# Side-chain swaps in a minibinder against a Tulasnella DRBM domain-containing protein

The target is a DRBM domain-containing protein from Tulasnella sp. JGI-2019a.

Target sequence: MPQADGFIQLIIPLTLLVTQPRWFTQVHNFAKRRWIDIHVVNVPEGPRHAEVWTSTIIIRDVRTDALVQCAGSMHSATGATKRSAQDAASYLALVALGVTQ

Starting binder sequence: NPRARRIRRLAMRQEFRYQRRYIRRLAREYAGDRRVRRDVRRLRRRLRIFRRRLRNGTSAQAYRAFRRLMRLVSRVKRKLA

The two are predicted to dock like this:
Amino acid sequence: MPQADGFIQLIIPLTLLVTQPRWFTQVHNFAKRRWIDIHVVNVPEGPRHAEVWTSTIIIRDVRTDALVQCAGSMHSATGATKRSAQDAASYLALVALGVTQ
Amino acid sequence: NPRARRIRRLAMRQEFRYQRRYIRRLAREYAGDRRVRRDVRRLRRRLRIFRRRLRNGTSAQAYRAFRRLMRLVSRVKRKLA
Repeated sequence: MPQADGFIQLIIPLTLLVTQPRWFTQVHNFAKRRWIDIHVVNVPEGPRHAEVWTSTIIIRDVRTDALVQCAGSMHSATGATKRSAQDAASYLALVALGVTQ
Repeated sequence: NPRARRIRRLAMRQEFRYQRRYIRRLAREYAGDRRVRRDVRRLRRRLRIFRRRLRNGTSAQAYRAFRRLMRLVSRVKRKLA
């Protein structure tokens, strides 16, 4: 997997994602509590019968000094659906925020 | 990975437009505040660097510029809170 210019791409096994709480809900709860501001970009590519979704979560700002290193970070993941890609990207964002391992 | 690079640049272009709008609002709302005017000048400088790297730089150069912009945006927002 290519590592380019500080962009790190992680592949999360689908089995782990299916058996975990909905990670996007947790990222959303962080934003709702006003600890961070996020933006989500979802892009499908490929033929209709084999679309691959890429979800990118951007942490626009952080409202606590403990998380200032996360400002502007982007966390991307792919999946067969928009939801699965978004949940995987959310897991990566939560890892960066120090919320999960 | 050309796909990841393309999507990353798309996201950064969207973020550039969003932050430009925010910085313009900040300049208008706090036009009479000397301390905020200084911060707006710093933000505009970082925004210009980010735009140049998006247009003419590598993805890593653009991303580093984006991160520097966002750290400054976060600090300014905390001052105004």

All structures and binding changes here are computed predictions of how each variant meets the target, not measurements.

## R71F

R71F, in the binder's third helix, leaves predicted affinity about the same. Arg71 only grazes the target's Val68 and Ala71, whereas the phenylalanine rests against Val68. This added hydrophobic contact brings no evident benefit, and the parent sequence is kept.

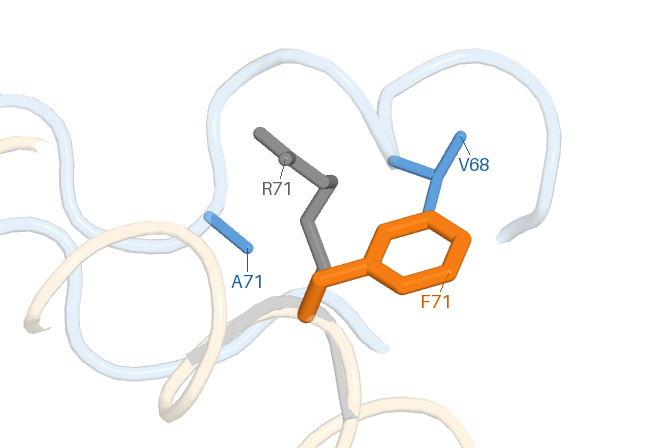
R71F beside the target's Val68 and Ala71, with the old side chain gray, the new one orange and target residues blue. Dashes in these pictures mark polar contacts in a single prediction; the text follows the consensus of the predictions, so the two can differ.

## Y18D/F66L

With Y18D/F66L, computed binding goes down sharply. In the first helix, binder Tyr18 lies against the target's Arg60, and aspartate replaces that contact with a salt bridge. In the third helix, Phe66 covers the target's Ile58, Gly72 and Met74, while leucine only brushes the last two. The new charge pair apparently cannot make up for the lost aromatic surface, though neither swap can be blamed individually. Both are discarded.

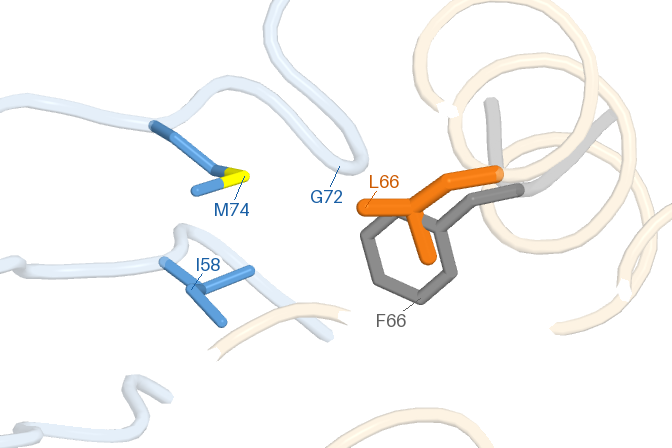
F66L with the target's Ile58, Gly72 and Met74.

## Q19I

Predicted affinity falls with Q19I. Gln19, in the binder's first helix, makes glancing contact with the target's Arg60, and isoleucine has no lasting contact at all. A polar side chain may suit this charged edge better, but so faint a contact explains little. Gln19 stays.

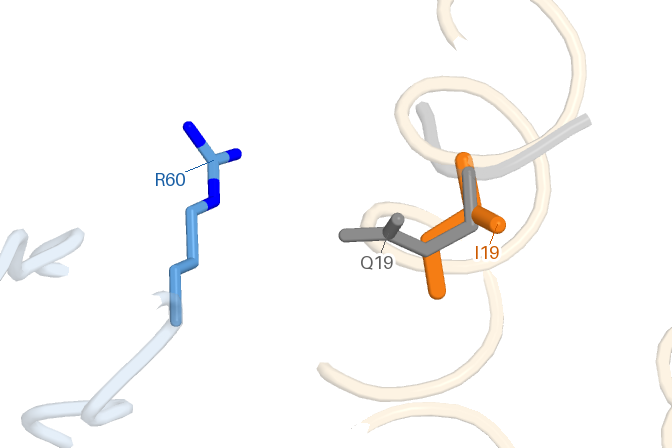
Q19I near the target's Arg60.

## I7Q

Computed binding holds steady after I7Q. Ile7, in the binder's first helix, sits on the target's strand residues Val43 and Thr54. Glutamine keeps both contacts and adds a hydrogen bond to the Thr54 backbone. That bond may simply repay the cost of taking an amide out of water. The parent sequence is unchanged.

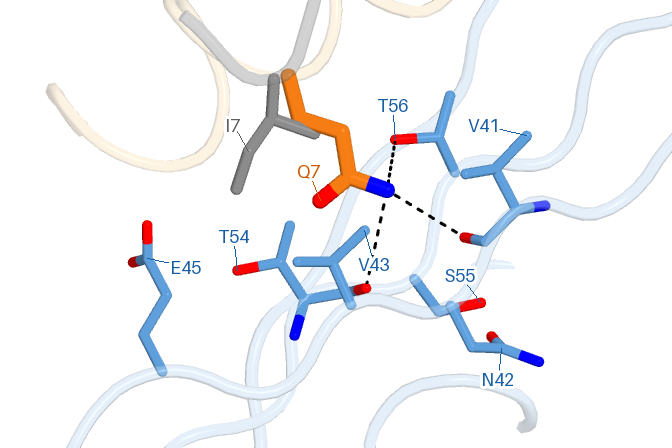
I7Q among target residues including Val41, Val43, Thr54 and Thr56.

## E15M/K77S

E15M/K77S brings a large decrease in predicted affinity. Binder Glu15, in the first helix, lies against the target's Ile58 and forms a salt bridge with Arg60. Methionine touches both and reaches the target's His39, but carries no charge. In the third helix, serine gives up the salt bridge from Lys77 to the target's Asp61, although binder Ser74 gains a hydrogen bond there. Losing charge pairing at both sites is the likely cause, and the variant is dropped.

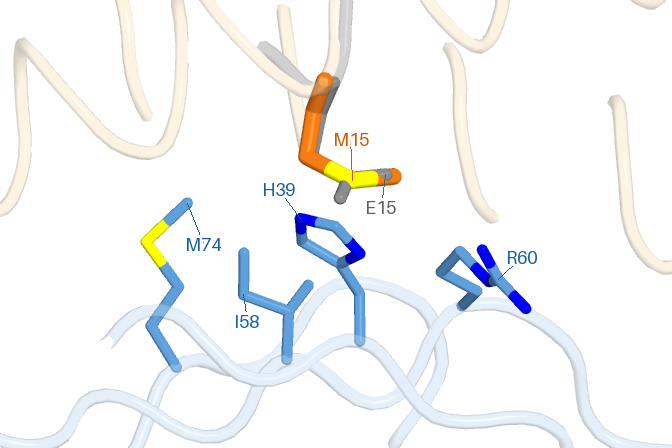
E15M with the target's His39, Ile58, Arg60 and Met74.

## E15S/F66W

Computed binding goes down steeply for E15S/F66W. The variant cannot be placed reliably on the target, so its contacts are unknown. Serine lacks the charge and reach with which binder Glu15 engages the target's Arg60, and tryptophan adds bulk where Phe66 meets the target's Ile58, Gly72 and Met74. Either could contribute, and neither is kept.

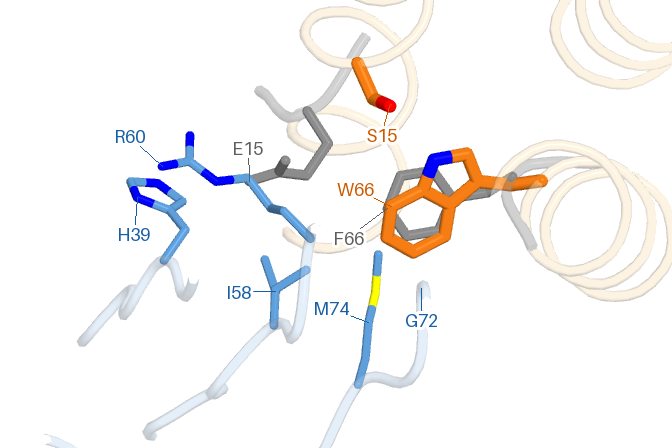
E15S/F66W with the target's His39, Ile58, Arg60, Gly72 and Met74.

## M12Y

Predicted affinity decreases when M12Y is made in the first helix. Tyrosine touches the target's Met74, as methionine does, but binder Ala11 and Tyr63 lose contact with that residue, including the hydrogen bond from Tyr63 to its backbone. The rigid ring may displace neighbours that a flexible methionine accommodates. Met12 is retained.

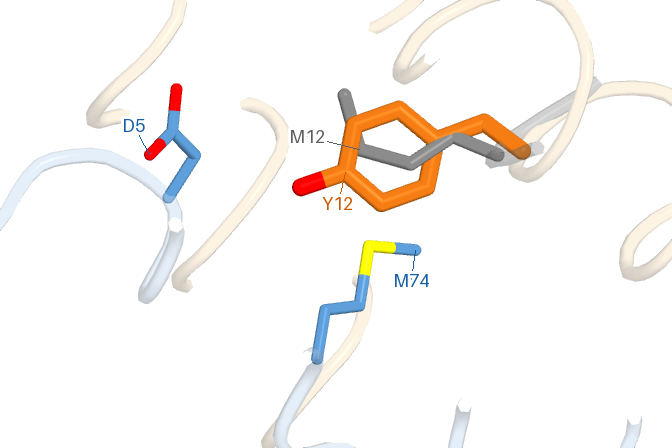
M12Y with the target's Asp5 and Met74.

## A4I

A4I increases predicted affinity. Ala4, near the start of the binder's first helix, has no persistent contact, while isoleucine reaches the target's strand residue Ser76. Binder Arg8 now lies against the target's Met74 and hydrogen-bonds to its backbone, as Ala11 loses touch with it. Binder Ser74 also gains a hydrogen bond to the target's Asp61. The larger side chain probably fills an empty space and helps settle the helix. This variant becomes the parent sequence.

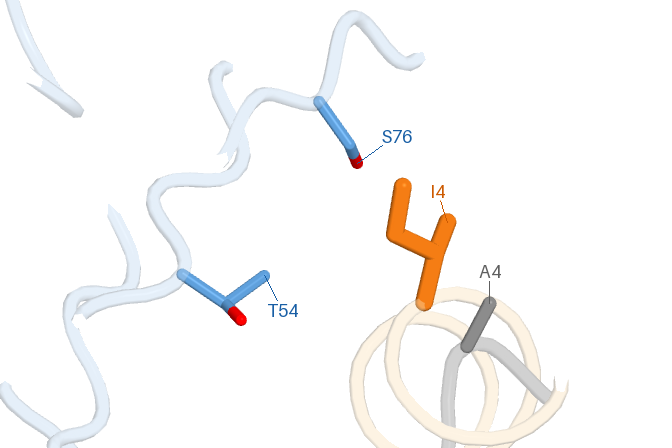
A4I with the target's Thr54 and Ser76, the old binder overlaid on the new pose.

## E15R/Y18W

With E15R/Y18W, predicted affinity falls a long way. No trustworthy arrangement of the complex emerges. In the parent sequence, binder Glu15 and Tyr18 both meet the target's Arg60. Arginine at position 15 would turn that attraction into repulsion, a plausible cause, though the larger ring at 18 is not tested separately. Both swaps are left behind.

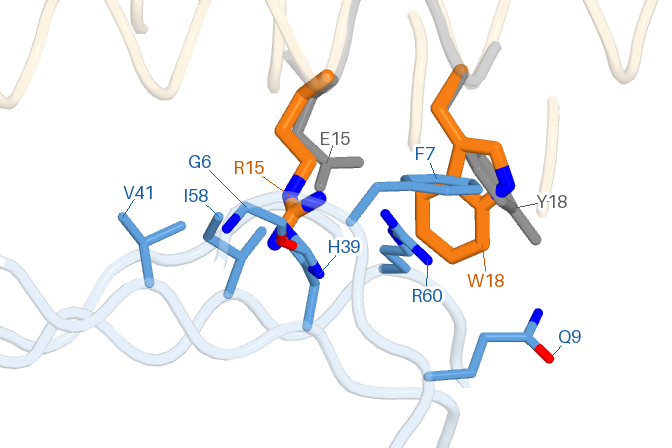
E15R/Y18W overlaid on the earlier design's pose, with target residues including His39, Val41, Ile58 and Arg60.

## F66A/R71E

F66A/R71E makes little difference to computed binding. Alanine gives up the contacts of binder Phe66 with the target's Ile58, Gly72 and Met74, and Glu71 only skims the target's Ala71. Unless the swaps offset each other, the phenyl ring matters less than its contacts suggest. The parent sequence stands.

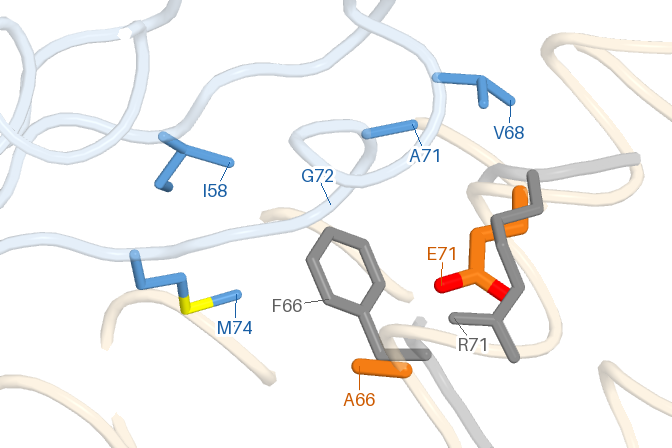
F66A/R71E with the target's Ile58, Val68, Ala71, Gly72 and Met74.

## F66L

On its own, F66L leaves predicted affinity essentially level. Leucine keeps the contact with the target's Ile58 but not those with Gly72 and Met74, while binder Ile4 and Ala11 pick up the target's Thr78 and Thr56, respectively. This points to Y18D, or the combination, as the source of the Y18D/F66L loss, although the parent sequence has since gained Ile4. Phe66 remains.

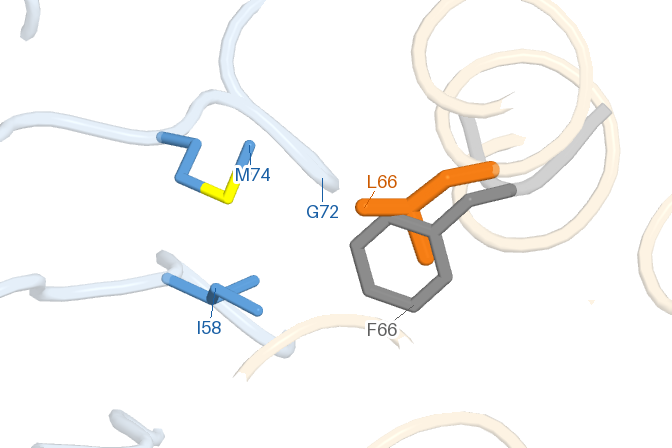
F66L with the target's Ile58, Gly72 and Met74.

## I7V

Computed binding goes up with I7V. Though smaller than isoleucine, valine at binder position 7 keeps the contacts with the target's Val43 and Thr54 and adds Val41. The hydrogen bond from binder Ser74 to the target's Asp61 disappears. Since the longer glutamine gave no gain here, a compact side chain may let the helix sit more snugly on the strands. Val7 joins Ile4 in the parent sequence.

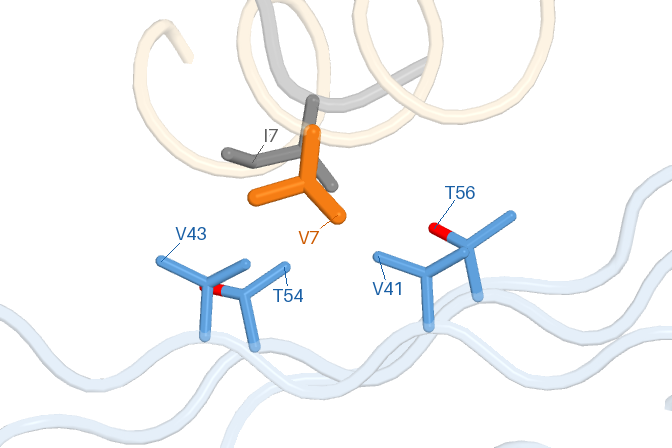
I7V with the target's Val41, Val43, Thr54 and Thr56.

## E15W

E15W causes a steep fall in predicted affinity. Tryptophan still touches the target's His39 and Arg60, but loses the salt bridge and the contact with Ile58. Its binder neighbours suffer too: Ala11 leaves the target's Val41, Gln14 loses a hydrogen bond to His39, and Tyr18 leaves Arg60. This single swap shows that position 15 is sensitive, probably through both charge and size. Glu15 is kept.

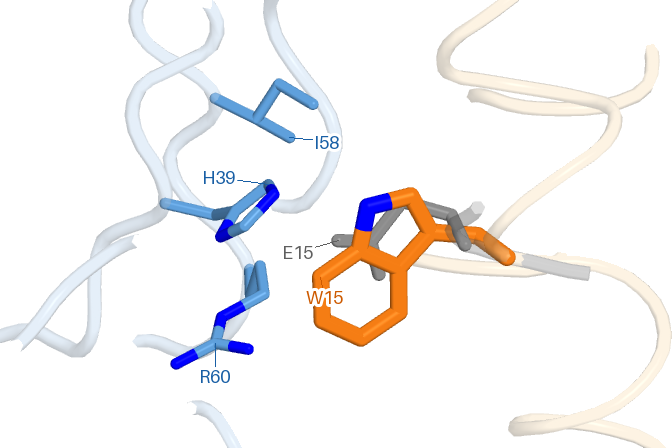
E15W with the target's His39, Ile58 and Arg60.

## Y18W/F66S

Predicted affinity hardly moves for Y18W/F66S. Binder Trp18 lies against the target's Arg60 as tyrosine does, consistent with either aromatic face suiting a guanidinium group. Ser66 loses the target's Ile58 and Gly72, but binder Met70 shifts from Arg60 to Ile58, perhaps compensating. The tolerance of Trp18 here makes E15R the likelier cause of the E15R/Y18W loss. Neither swap is adopted.

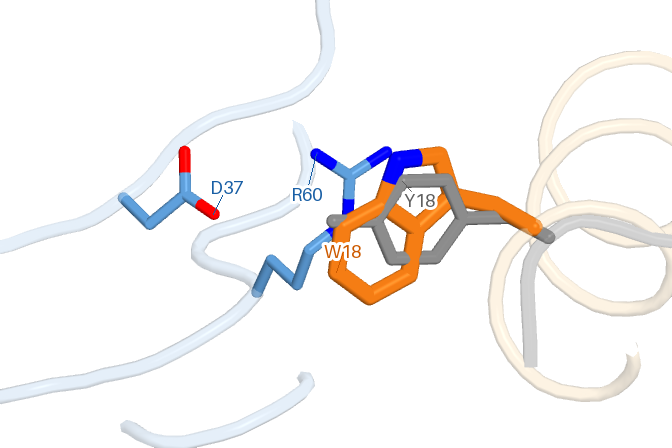
Y18W with the target's Asp37 and Arg60.

## R20K/V73R

Predicted affinity rises with R20K/V73R. Binder position 20, in the first helix, has no regular contact as either arginine or lysine. In the third helix, Val73 is also clear of the target, whereas arginine just reaches the target's Asp37 and Arg60. Farther along, binder Ser74 regains its hydrogen bond to the target's Asp61, and Arg78 forms hydrogen bonds to the backbone of the target's Val62 and Arg63. A better-seated helix end could explain the gain, but the swaps are not tested apart. Both enter the parent sequence.

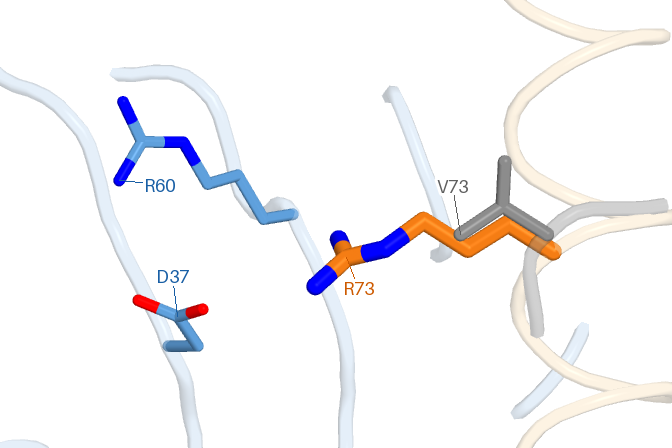
V73R with the target's Asp37 and Arg60.

## E15D

After E15D, computed binding is much as before. The shorter aspartate loses the target's His39 but preserves the Ile58 contact and the Arg60 salt bridge. Every variant that removes the negative charge at binder position 15 has a large predicted loss, so the charge appears to matter more than the exact length. The parent sequence keeps glutamate.

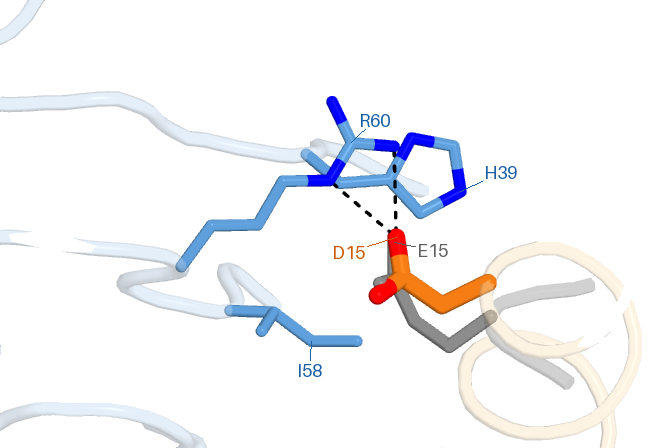
E15D with the target's His39, Ile58 and Arg60.

## Q14M

Q14M has no clear effect on predicted affinity. Gln14, in the binder's first helix, hydrogen-bonds to the target's His39, while methionine lies across His39 and Val41. Binder Val7 loses Val41, and Glu15 loses the target's His39 and Ile58. The contacts seem to be redistributed without net gain, and the swap is not kept.

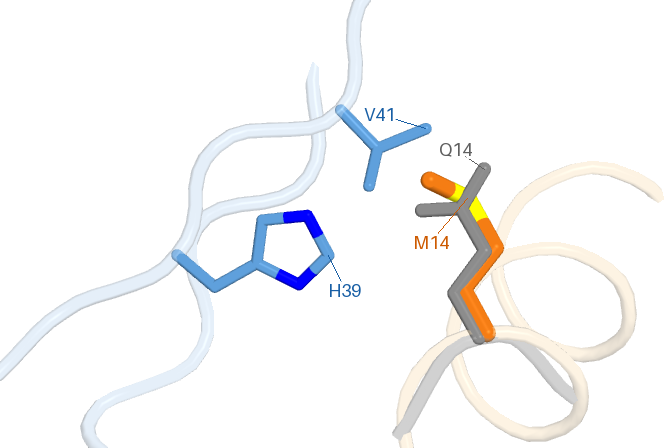
Q14M with the target's His39 and Val41.

## Q14R

Computed binding is also about unchanged with Q14R. Arginine rests against the target's His39 without the hydrogen bond of glutamine. Binder Val7 again loses the target's Val41, while Phe66 regains the target's Met74. The hydrogen bond appears replaceable by a long side chain lying alongside the histidine. Gln14 stays.

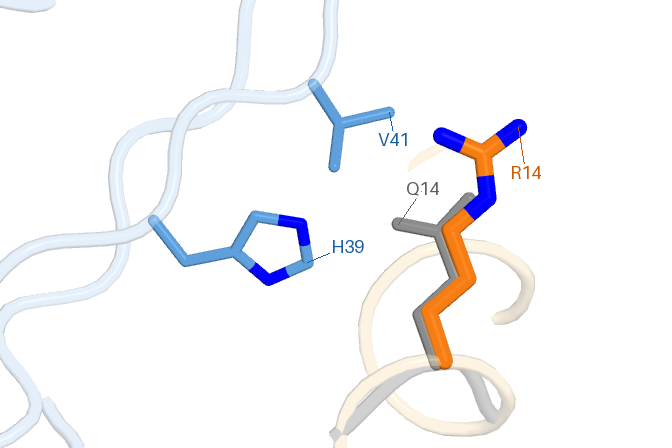
Q14R with the target's His39 and Val41.

## The resulting design

The best design carries A4I/I7V/R20K/V73R. Its predicted affinity is far above that of the starting binder, and its interface is modelled with confidence.

Final binder sequence: NPRIRRVRRLAMRQEFRYQKRYIRRLAREYAGDRRVRRDVRRLRRRLRIFRRRLRNGTSAQAYRAFRRLMRLRSRVKRKLA

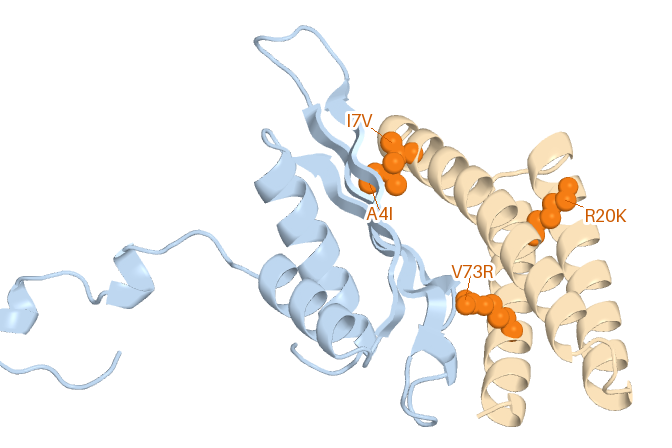
The final complex, with the target pale blue, the binder pale orange and the side chains that differ from the start as orange spheres.

## What this target wants from a binder

The predictions favor, most clearly, an acidic side chain at binder position 15, glutamate or aspartate, paired with the target's Arg60. An aromatic residue at 18 suits the same arginine. Earlier in the first helix, they favor isoleucine at 4 against the target's Ser76 and Thr78, and compact valine at 7 against its Val41, Val43 and Thr54. Flexible methionine is preferred to tyrosine at 12, where the target's Met74 also receives backbone hydrogen bonds from binder Arg8 and Tyr63.

Lys20 and Arg73 are favored as a pair. The modelled interface also includes salt bridges from binder Arg3 and Arg6 to the target's Glu45, from Lys77 to its Asp61 and from Arg78 to its Asp65, with binder Arg67 and Met70 lying over the target's Gly72 region. None of these contacts is tested alone.

Binder positions 14, 66 and 71 accept varied side chains with little predicted change. The predictions argue against a neutral or positive residue at 15, tyrosine at 12, isoleucine at 19 and, less certainly, aspartate at 18.